Side-chain swaps in an antibody Fv modelled against ThiS

This site on ThiS, a thiamine biosynthesis protein from a Gammaproteobacteria bacterium, poses a mixed chemical problem. Nonpolar side chains lie among acids and lysines, beside a glycine-rich tail that offers mostly backbone. A binder has to cover the greasy patches without stranding the charges.

Target: MTIYYYSFIDMNIFINQEKKFVEENTNLNLLLKKLRIEDKYLAIEVNLEIIPKSKYSQYIIKENDKIEIIRAVGGG

Starting design: VH: QVQLKQSGPGLVQPSQSLSITCTVSGFSLTDYDVHWVRQSPGKGLEWLGVIDEDGDTIYNTPFTSRLSINKDNSKSQVFFKMNSLQSNDTAIYYCARPDDGGIFGFGYWGQGTLVTVSA VL: DILLTQSPVILSVSPGERVSFSCRASQSVRRFLHWYQQRTNGSPRLLIKYATTLNDGIPSRFSGSGSGTDFTLSINSVESEDIADYYCQQSLSFPWTFGAGTKLELK

The predicted pose of the binder on its target:
């Protein structure tokens, strides 16, 4: 029986065009927590498609996902 | 079903205060921001400010000294108060909730409150 | 503040015609540009969100395109119920801002 250690290998993804690694089964909520990004006035695109906030916990990040995290900014 | 219902129309004397209550149903104020927008002949649609689920506010710069937005989560009510009204504050005032996710446009609007500031 | 410039001010069309509305931003809003319809005495109604996404319950004759600074709302076959004012709005930068609107009227 061959045991593959790859079950614990981080996946390759892109966040704001920078290469990053995340664990398997990471959802978008967990990603924001790991990045210490406050979830206010925020949009997430995955592969050019908006993922609504109500779906963050359901979206499981996949190998080579291209993620854009965008926050509304201002002189506030 | 999501609804935002506003208190009725108002006639306000110059330099007095405006108060509008937005009562929401079909969603919790702990889950969504509520924004305020007004519409006037002179300036069209104008974003005034927002109160988020935590009760934190952002106001459009011209209004920071005279606008106060508060809420009561348990009563599902958002309170809009603006002081020192002048004639150019005559407008229809709306409360609005974003579509899912917060920055994807205003999917739900109150019916509007016409506010007339007498000359 | 990001200025949204809508053109033309008035569109006059016959039923069944294709019509397009322009909105240009003073700086990039990426795809955070939304379109509203407002009928006489009504509240604004969200038509298109995130530049191109049709809002739930909006007829498929409406469509949106563009990104960055140049955006278009289209109605591929105008119906009489489409007589209204149309506004664009950006949500990338506070304060959030609206265009001045385009009035659609029948000839």

Structures and outcomes alike are computed, with each effect resting on how a model rates its predicted interface. Antibody residues are labelled VH or VL and numbered sequentially along each chain; unlabelled residues are the target's. Each trial is compared with the template, the best design up to that point.

Trial 1 swaps VH Pro98 to Ile in CDR-H3 and VL Leu33 to Val in CDR-L1. Neither original residue holds a steady target contact. Predicted binding improves, and both swaps enter the template. The replacements make no steady contact either, and VL Phe94 stops packing against Val73, so the contacts do not explain the gain.

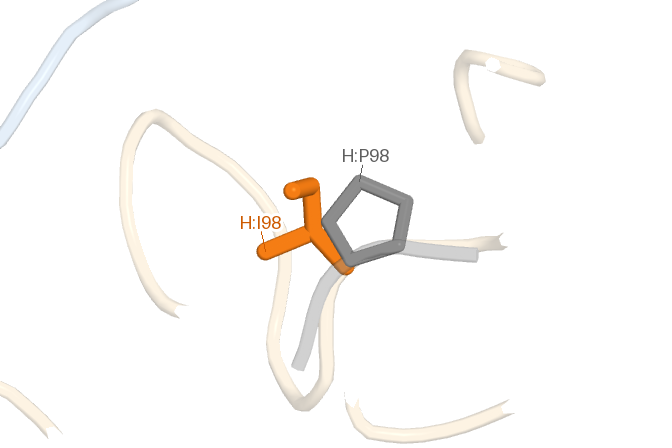
VH Pro98 to Ile, with the old side chain gray and the new one orange; target residues, blue in these close-ups, are too distant to appear. Dashes in these pictures mark polar contacts in a single prediction; the text goes by what most predictions agree on, which may be fewer bonds.

Trial 2 swaps VH Gly102 to Val, where the glycine grazes Leu42, and VL Tyr50 to Gln, where the tyrosine hydrogen-bonds to Glu45 and lies against it and Ile50. The computed outcome is strongly negative for binding. No reliable pose emerges, so crowding by the valine is only a conjecture.

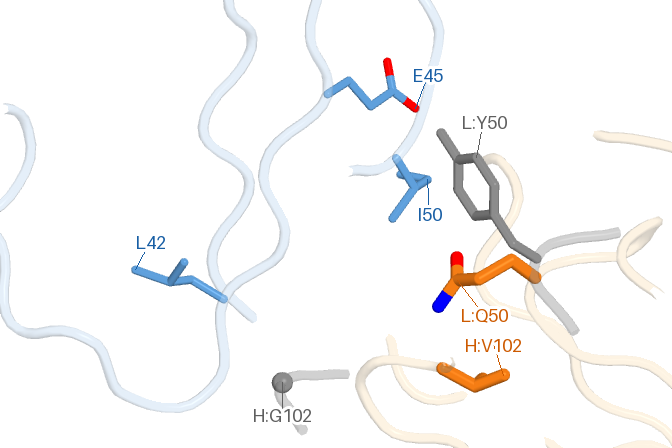
VL Tyr50 to Gln and VH Gly102 to Val, with target Leu42, Glu45 and Ile50.

Trial 3 swaps VH Glu53 to Thr and VL Ser91 to Glu. The former brushes Asp39 and Lys53, the latter Ala72. The modelled complex suggests much looser binding. The threonine has no steady partner, and VL Leu92 loses its backbone hydrogen bond to Val73. An unpaired carboxylate near Ala72 may disturb the fit against the tail.

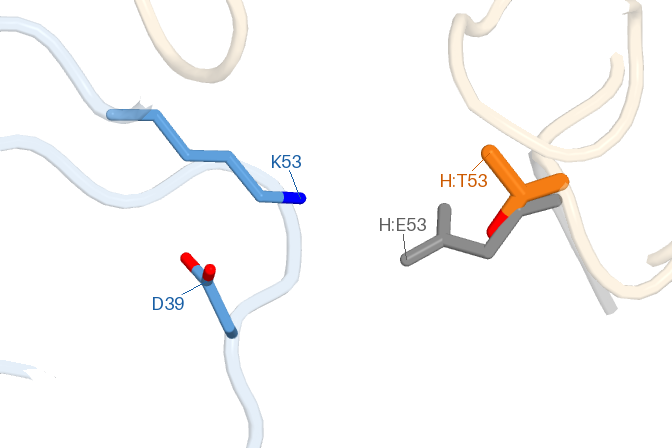
VH Glu53 to Thr, with target Asp39 and Lys53.

Trial 4 swaps VL Arg30 to Trp and VL Phe94 to Leu. The CDR-L1 arginine pairs with Glu45 and rests on Ile70; the CDR-L3 phenylalanine contacts Tyr41 and Ala72 and makes backbone hydrogen bonds to Val73 and Gly75. Predicted binding is far worse. The model cannot place the antibody with confidence, leaving the cause open.

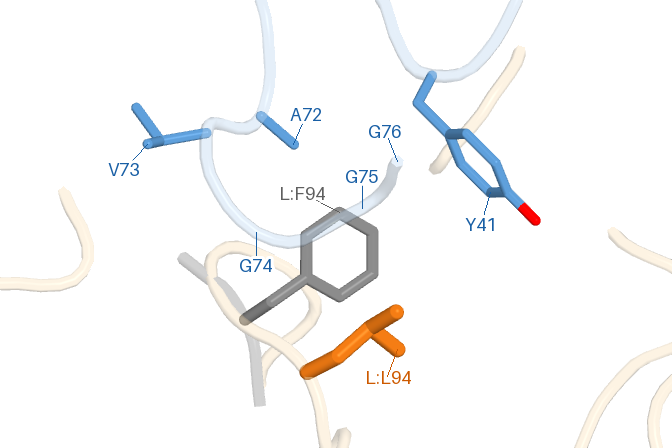
VL Phe94 to Leu, with target Tyr41 and Ala72 through Gly76.

Trial 5 swaps VH Asp56 to Trp, at a CDR-H2 salt bridge with Lys40, and VL Phe94 to Val, between Tyr41 and the tail. Computed binding falls steeply. The pose is again uncertain, and losing either the charge pair or the phenyl ring could be responsible.

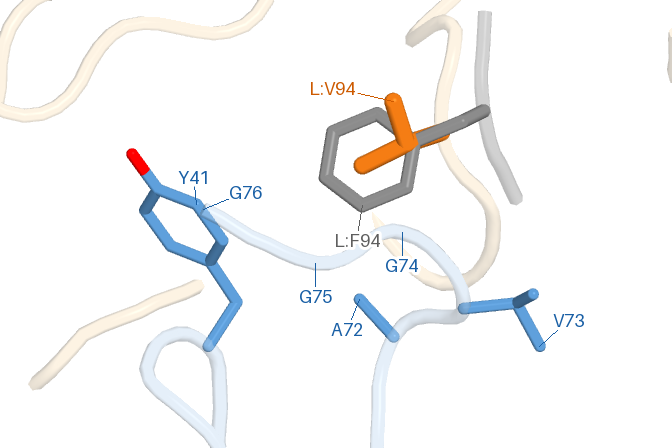
VL Phe94 to Val, with target Tyr41 and Ala72 through Gly76.

Trial 6 swaps VL Leu92 to Phe and VL Phe94 to Trp, both at positions that hydrogen-bond to the Val73 backbone. The model suggests looser binding. Those bonds survive, VL Phe92 leans on Val73, and the indole covers Tyr41, Ala72, Gly74 and Gly75, although the backbone bond to Gly75 disappears. Two larger rings may fit the tail less well despite touching more of it.

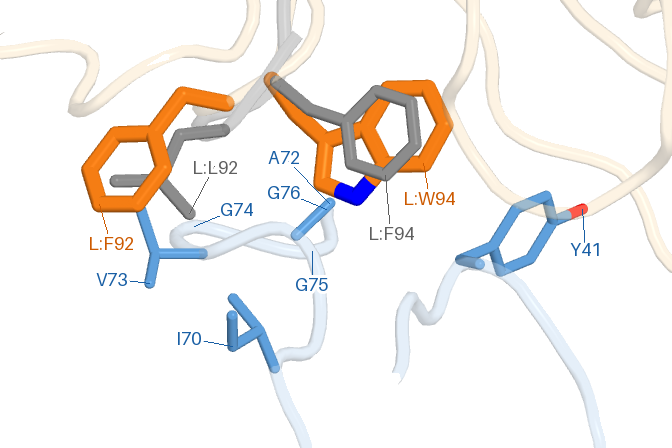
VL Phe94 to Trp and VL Leu92 to Phe, with target Tyr41, Ile70 and Ala72 through Gly76.

Trial 7 swaps VH Asp100 to Ser and VL Phe94 to Leu. The aspartate sits against Pro52 and hydrogen-bonds to Ser54, while the phenylalanine meets Tyr41 and the tail. Predicted binding is much worse. No dependable pose results, as in the earlier pairs that put an aliphatic residue at VL 94, which casts suspicion on loss of the ring.

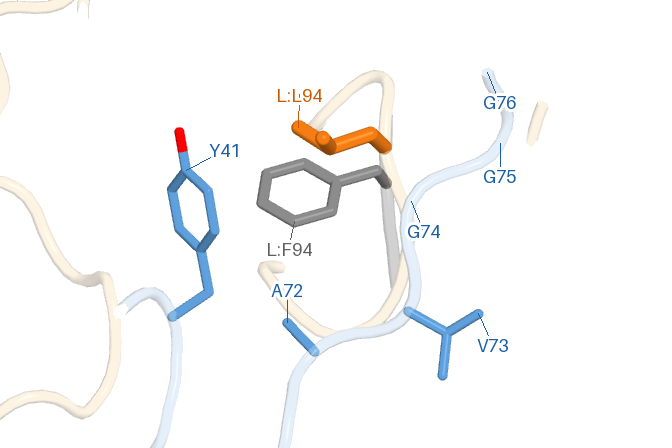
VL Phe94 to Leu, with target Tyr41 and Ala72 through Gly76.

Trial 8 swaps VH Val50 to Ile, beside Tyr41, and VL Arg30 to Asn, beside Glu45 and Ile70. The computed effect on binding is negative. The isoleucine keeps its contact, but the asparagine hardly reaches Ile70, and VL Arg31 takes over the Glu45 salt bridge. Reduced cover of Ile70 is a plausible cost.

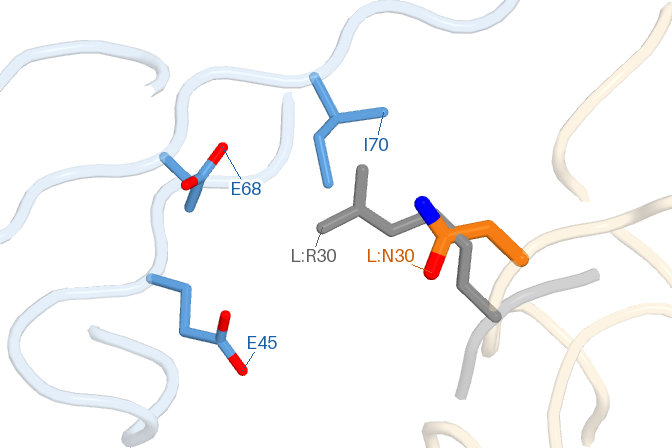
VL Arg30 to Asn, with target Glu45, Glu68 and Ile70.

Trial 9 swaps VH Phe104 to Ser, where the ring lies on Ala43 and Ile50, and VL Thr52 to Lys, which starts without a steady contact. The modelled complex suggests tighter binding, and both swaps join the template. Neither new residue engages the target steadily. VL Arg31, however, now pairs with Glu45 and lies along Ile50, while VL Tyr50 gives up its hydrogen bond to Glu45. Removing the ring may make room for this arrangement, though the lysine could also contribute.

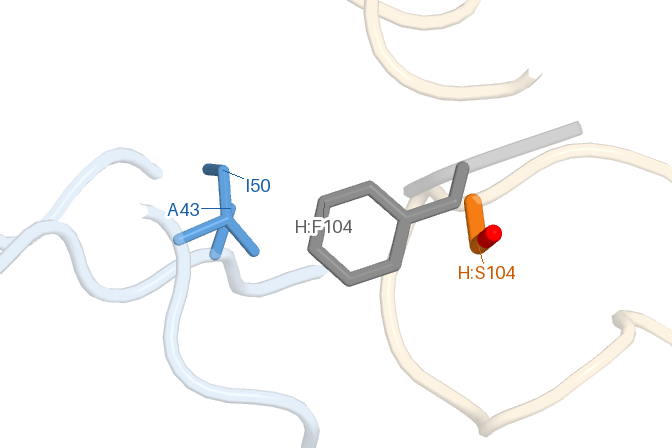
VH Phe104 to Ser, with target Ala43 and Ile50.

Trial 10 swaps VL Arg30 to Tyr and VL Leu92 to Glu. The arginine now contacts only Ile70, and the leucine bonds to Val73 through its backbone. Predicted binding is about equivalent, and the template stands. The tyrosine covers Ile70 and hydrogen-bonds to Glu45, while the glutamate retains the backbone bond, so each appears to fill its predecessor's role.

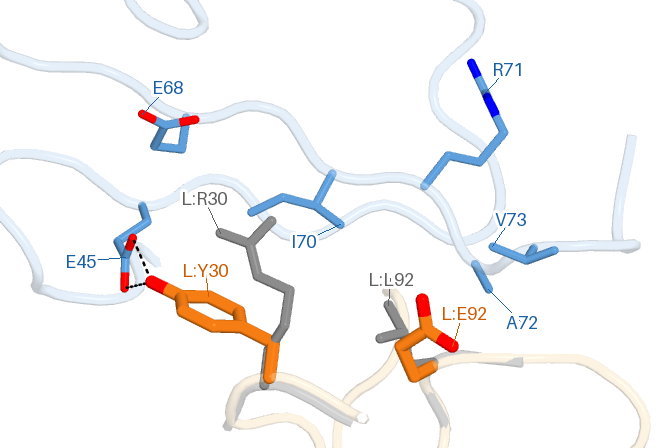
VL Arg30 to Tyr and VL Leu92 to Glu, with target Glu45, Glu68 and Ile70 through Val73.

Trial 11 swaps VH Asp52 to Ile and VH Ile58 to Tyr, CDR-H2 residues that respectively pair with Lys40 and press against Tyr41. The computed outcome is sharply negative for binding. The new isoleucine touches Lys40 but cannot offset its charge, and the tyrosine finds no steady partner. VH Asp56 also loses Lys40, and Tyr41 trades VH Val50 for VH Asp33 and VH His35. Disruption of both the acidic cluster and the nonpolar seat probably explains the drop.

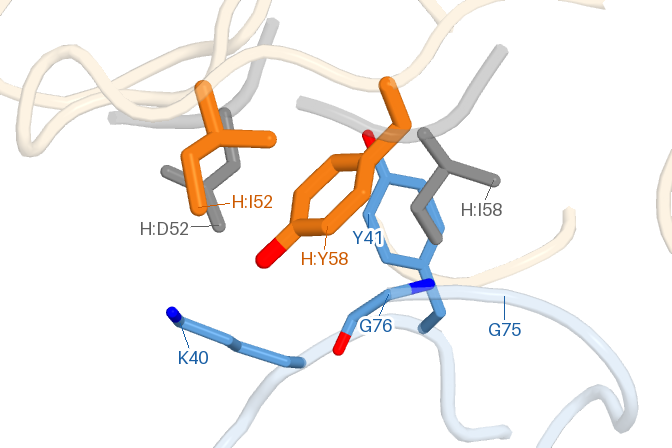
VH Asp52 to Ile and VH Ile58 to Tyr, with target Lys40, Tyr41, Gly75 and Gly76.

Trial 12 swaps VL Arg30 to Thr, over Ile70, and VL Phe94 to Val, where the ring now spans Tyr41 and Ala72 through Gly74. The model suggests greatly weakened binding. The threonine lets go of Ile70, and the valine keeps only the backbone bond to Val73. Both seem too short, even though VL Trp96 now meets Tyr41.

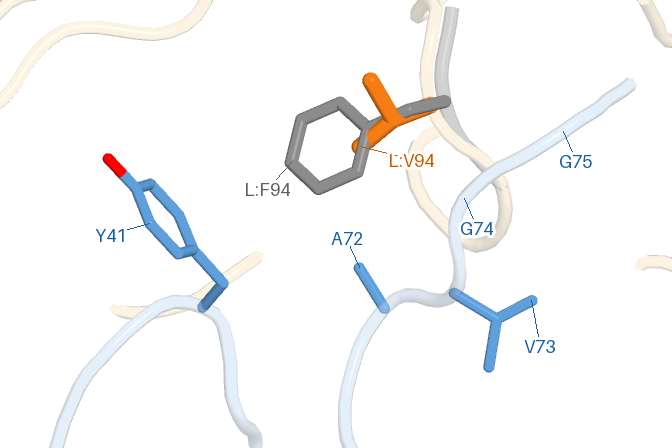
VL Phe94 to Val, with target Tyr41 and Ala72 through Gly75.

Trial 13 swaps VH Asp100 to Asn, at Pro52 and Ser54, and VL Tyr50 to Val, against Ile50. Predicted binding is worse. Both keep their packing, but the Ser54 hydrogen bond goes, as does the contact of VL Arg31 with Ile50. A neutral amide may be a poorer acceptor here than a carboxylate.

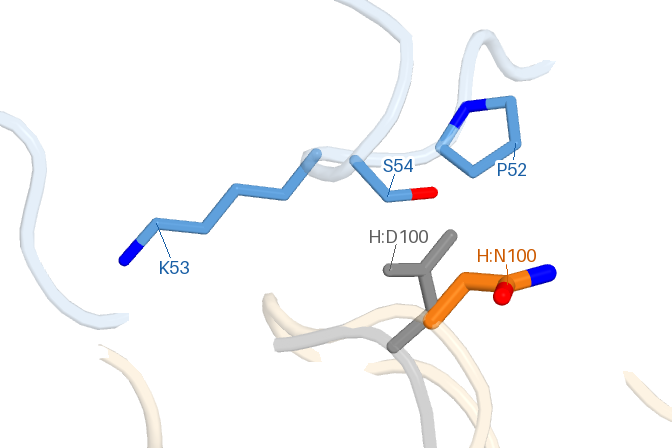
VH Asp100 to Asn, with target Pro52, Lys53 and Ser54.

Trial 14 swaps VL Arg31 to Thr and VL Phe32 to Trp in CDR-L1. The arginine engages Glu45, Ile50 and the Leu48 backbone; the phenylalanine covers Ala43 and Ile70. Computed binding drops heavily. The threonine only skims Glu45, and the indole keeps Ala43 but exchanges Ile70 for Ile50. VL Arg30 picks up the salt bridge, apparently without making good the other losses.

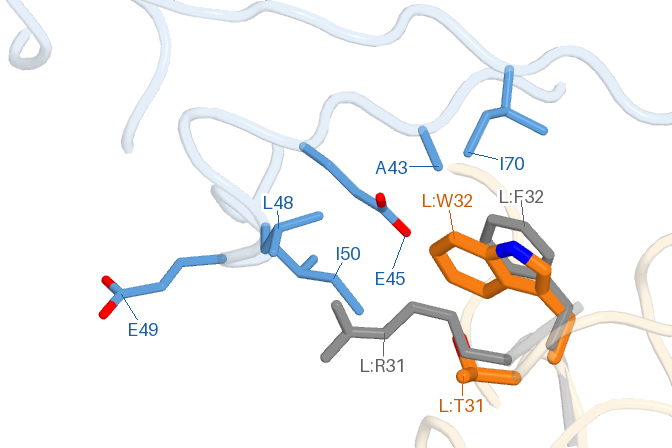
VL Phe32 to Trp and VL Arg31 to Thr, with target Ala43, Glu45, Leu48, Ile50 and Ile70.

Trial 15 swaps VH Gly102 to Asn and VL Phe94 to Leu. The glycine lightly touches Tyr41, Leu42 and Lys53, and the phenylalanine bridges Tyr41 and the tail. The modelled complex suggests far looser binding. The asparagine hydrogen-bonds to Asp39 and contacts Lys40 and Tyr41, but the leucine keeps only Gly74 and the Val73 backbone bond. VH Val50 also leaves Tyr41, so the new polar contacts seem not to repay the lost packing.

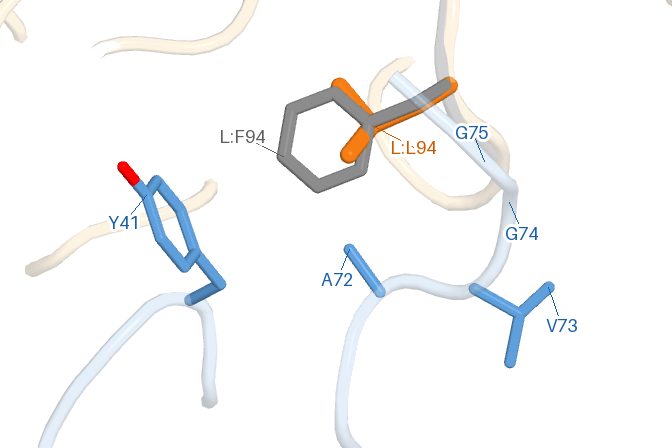
VL Phe94 to Leu, with target Tyr41 and Ala72 through Gly75.

Trial 16 swaps VH Asp33 to Ala, at the edge of Tyr41, and VH Ile103 to Met, where the isoleucine covers Tyr41 through Ala43 and bonds to the Leu42 backbone. Predicted binding is about the same, and neither swap is kept. The methionine additionally reaches Ile70 through Ala72 but loses the backbone bond, perhaps an even trade.

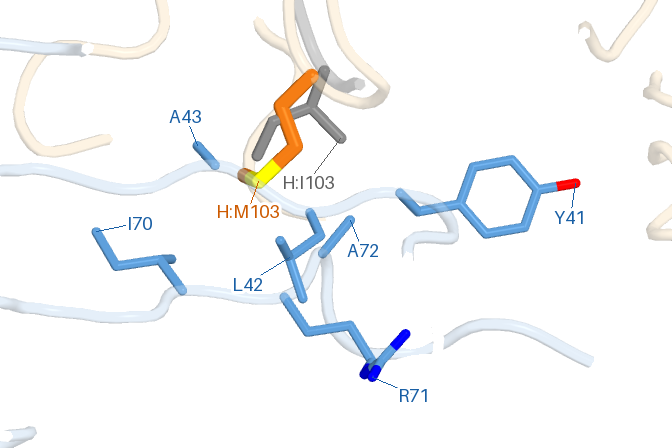
VH Ile103 to Met, with target Tyr41 through Ala43 and Ile70 through Ala72.

Trial 17 swaps VL Tyr50 to Ser, against Ile50, and VL Ser93 to Asp, at the fringe of Val73. The computed outcome is essentially flat for binding, and the template stays. Both new residues touch the target only lightly, while VH Gly102 and VH Asp100 gain backbone contacts. The tyrosine ring thus looks dispensable in this setting, which points tentatively to VH Asp100 as the loss in trial 13.

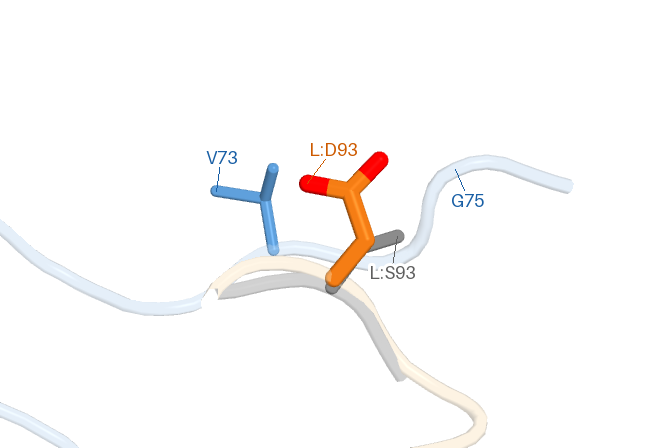
VL Ser93 to Asp, with target Val73 and Gly75.

The best design is the template from trial 9, carrying VH Pro98 to Ile, VH Phe104 to Ser, VL Leu33 to Val and VL Thr52 to Lys. It is predicted to bind far better than the start, with moderate confidence in the interface.

Final design: VH: QVQLKQSGPGLVQPSQSLSITCTVSGFSLTDYDVHWVRQSPGKGLEWLGVIDEDGDTIYNTPFTSRLSINKDNSKSQVFFKMNSLQSNDTAIYYCARIDDGGISGFGYWGQGTLVTVSA VL: DILLTQSPVILSVSPGERVSFSCRASQSVRRFVHWYQQRTNGSPRLLIKYAKTLNDGIPSRFSGSGSGTDFTLSINSVESEDIADYYCQQSLSFPWTFGAGTKLELK

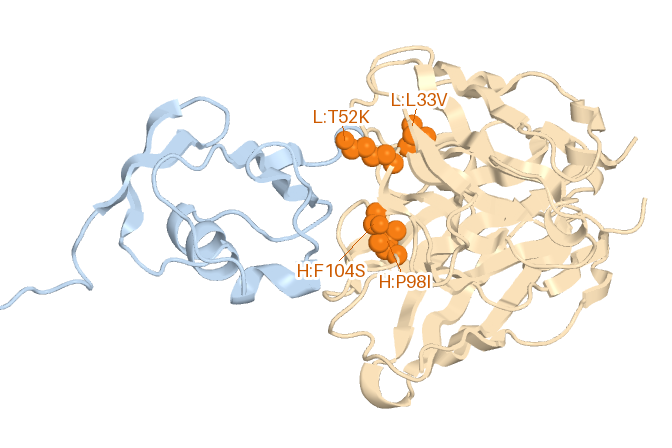
The final complex, with the target pale blue, the binder pale orange and side chains that differ from the start as orange spheres.

Because every trial pairs two swaps, preferences at single positions remain inferences. The predictions favor phenylalanine at VL 94, spanning Tyr41 and the tail, with the backbone of VL 92 and VL 94 bonded to Val73. They favor nonpolar residues at VH 50 and VH 58 around Tyr41, isoleucine or methionine at VH 103 over Tyr41 through Ala43, and phenylalanine at VL 32 across Ala43 and Ile70. VL 30 suits a side chain that reaches Ile70, such as arginine or tyrosine.

Around this core, the predictions favor aspartates at VH 52, VH 54 and VH 56 facing Lys40, aspartate at VH 100 for Ser54, and arginine at VL 31 for Glu45, Leu48 and Ile50, possibly helped by a small residue at VH 104. They weigh against aliphatic residues at VL 94, short side chains at VL 30 or VL 31, hydrophobic replacements in the acidic cluster and, less certainly, a side chain at VH 102 or an acid at VL 91.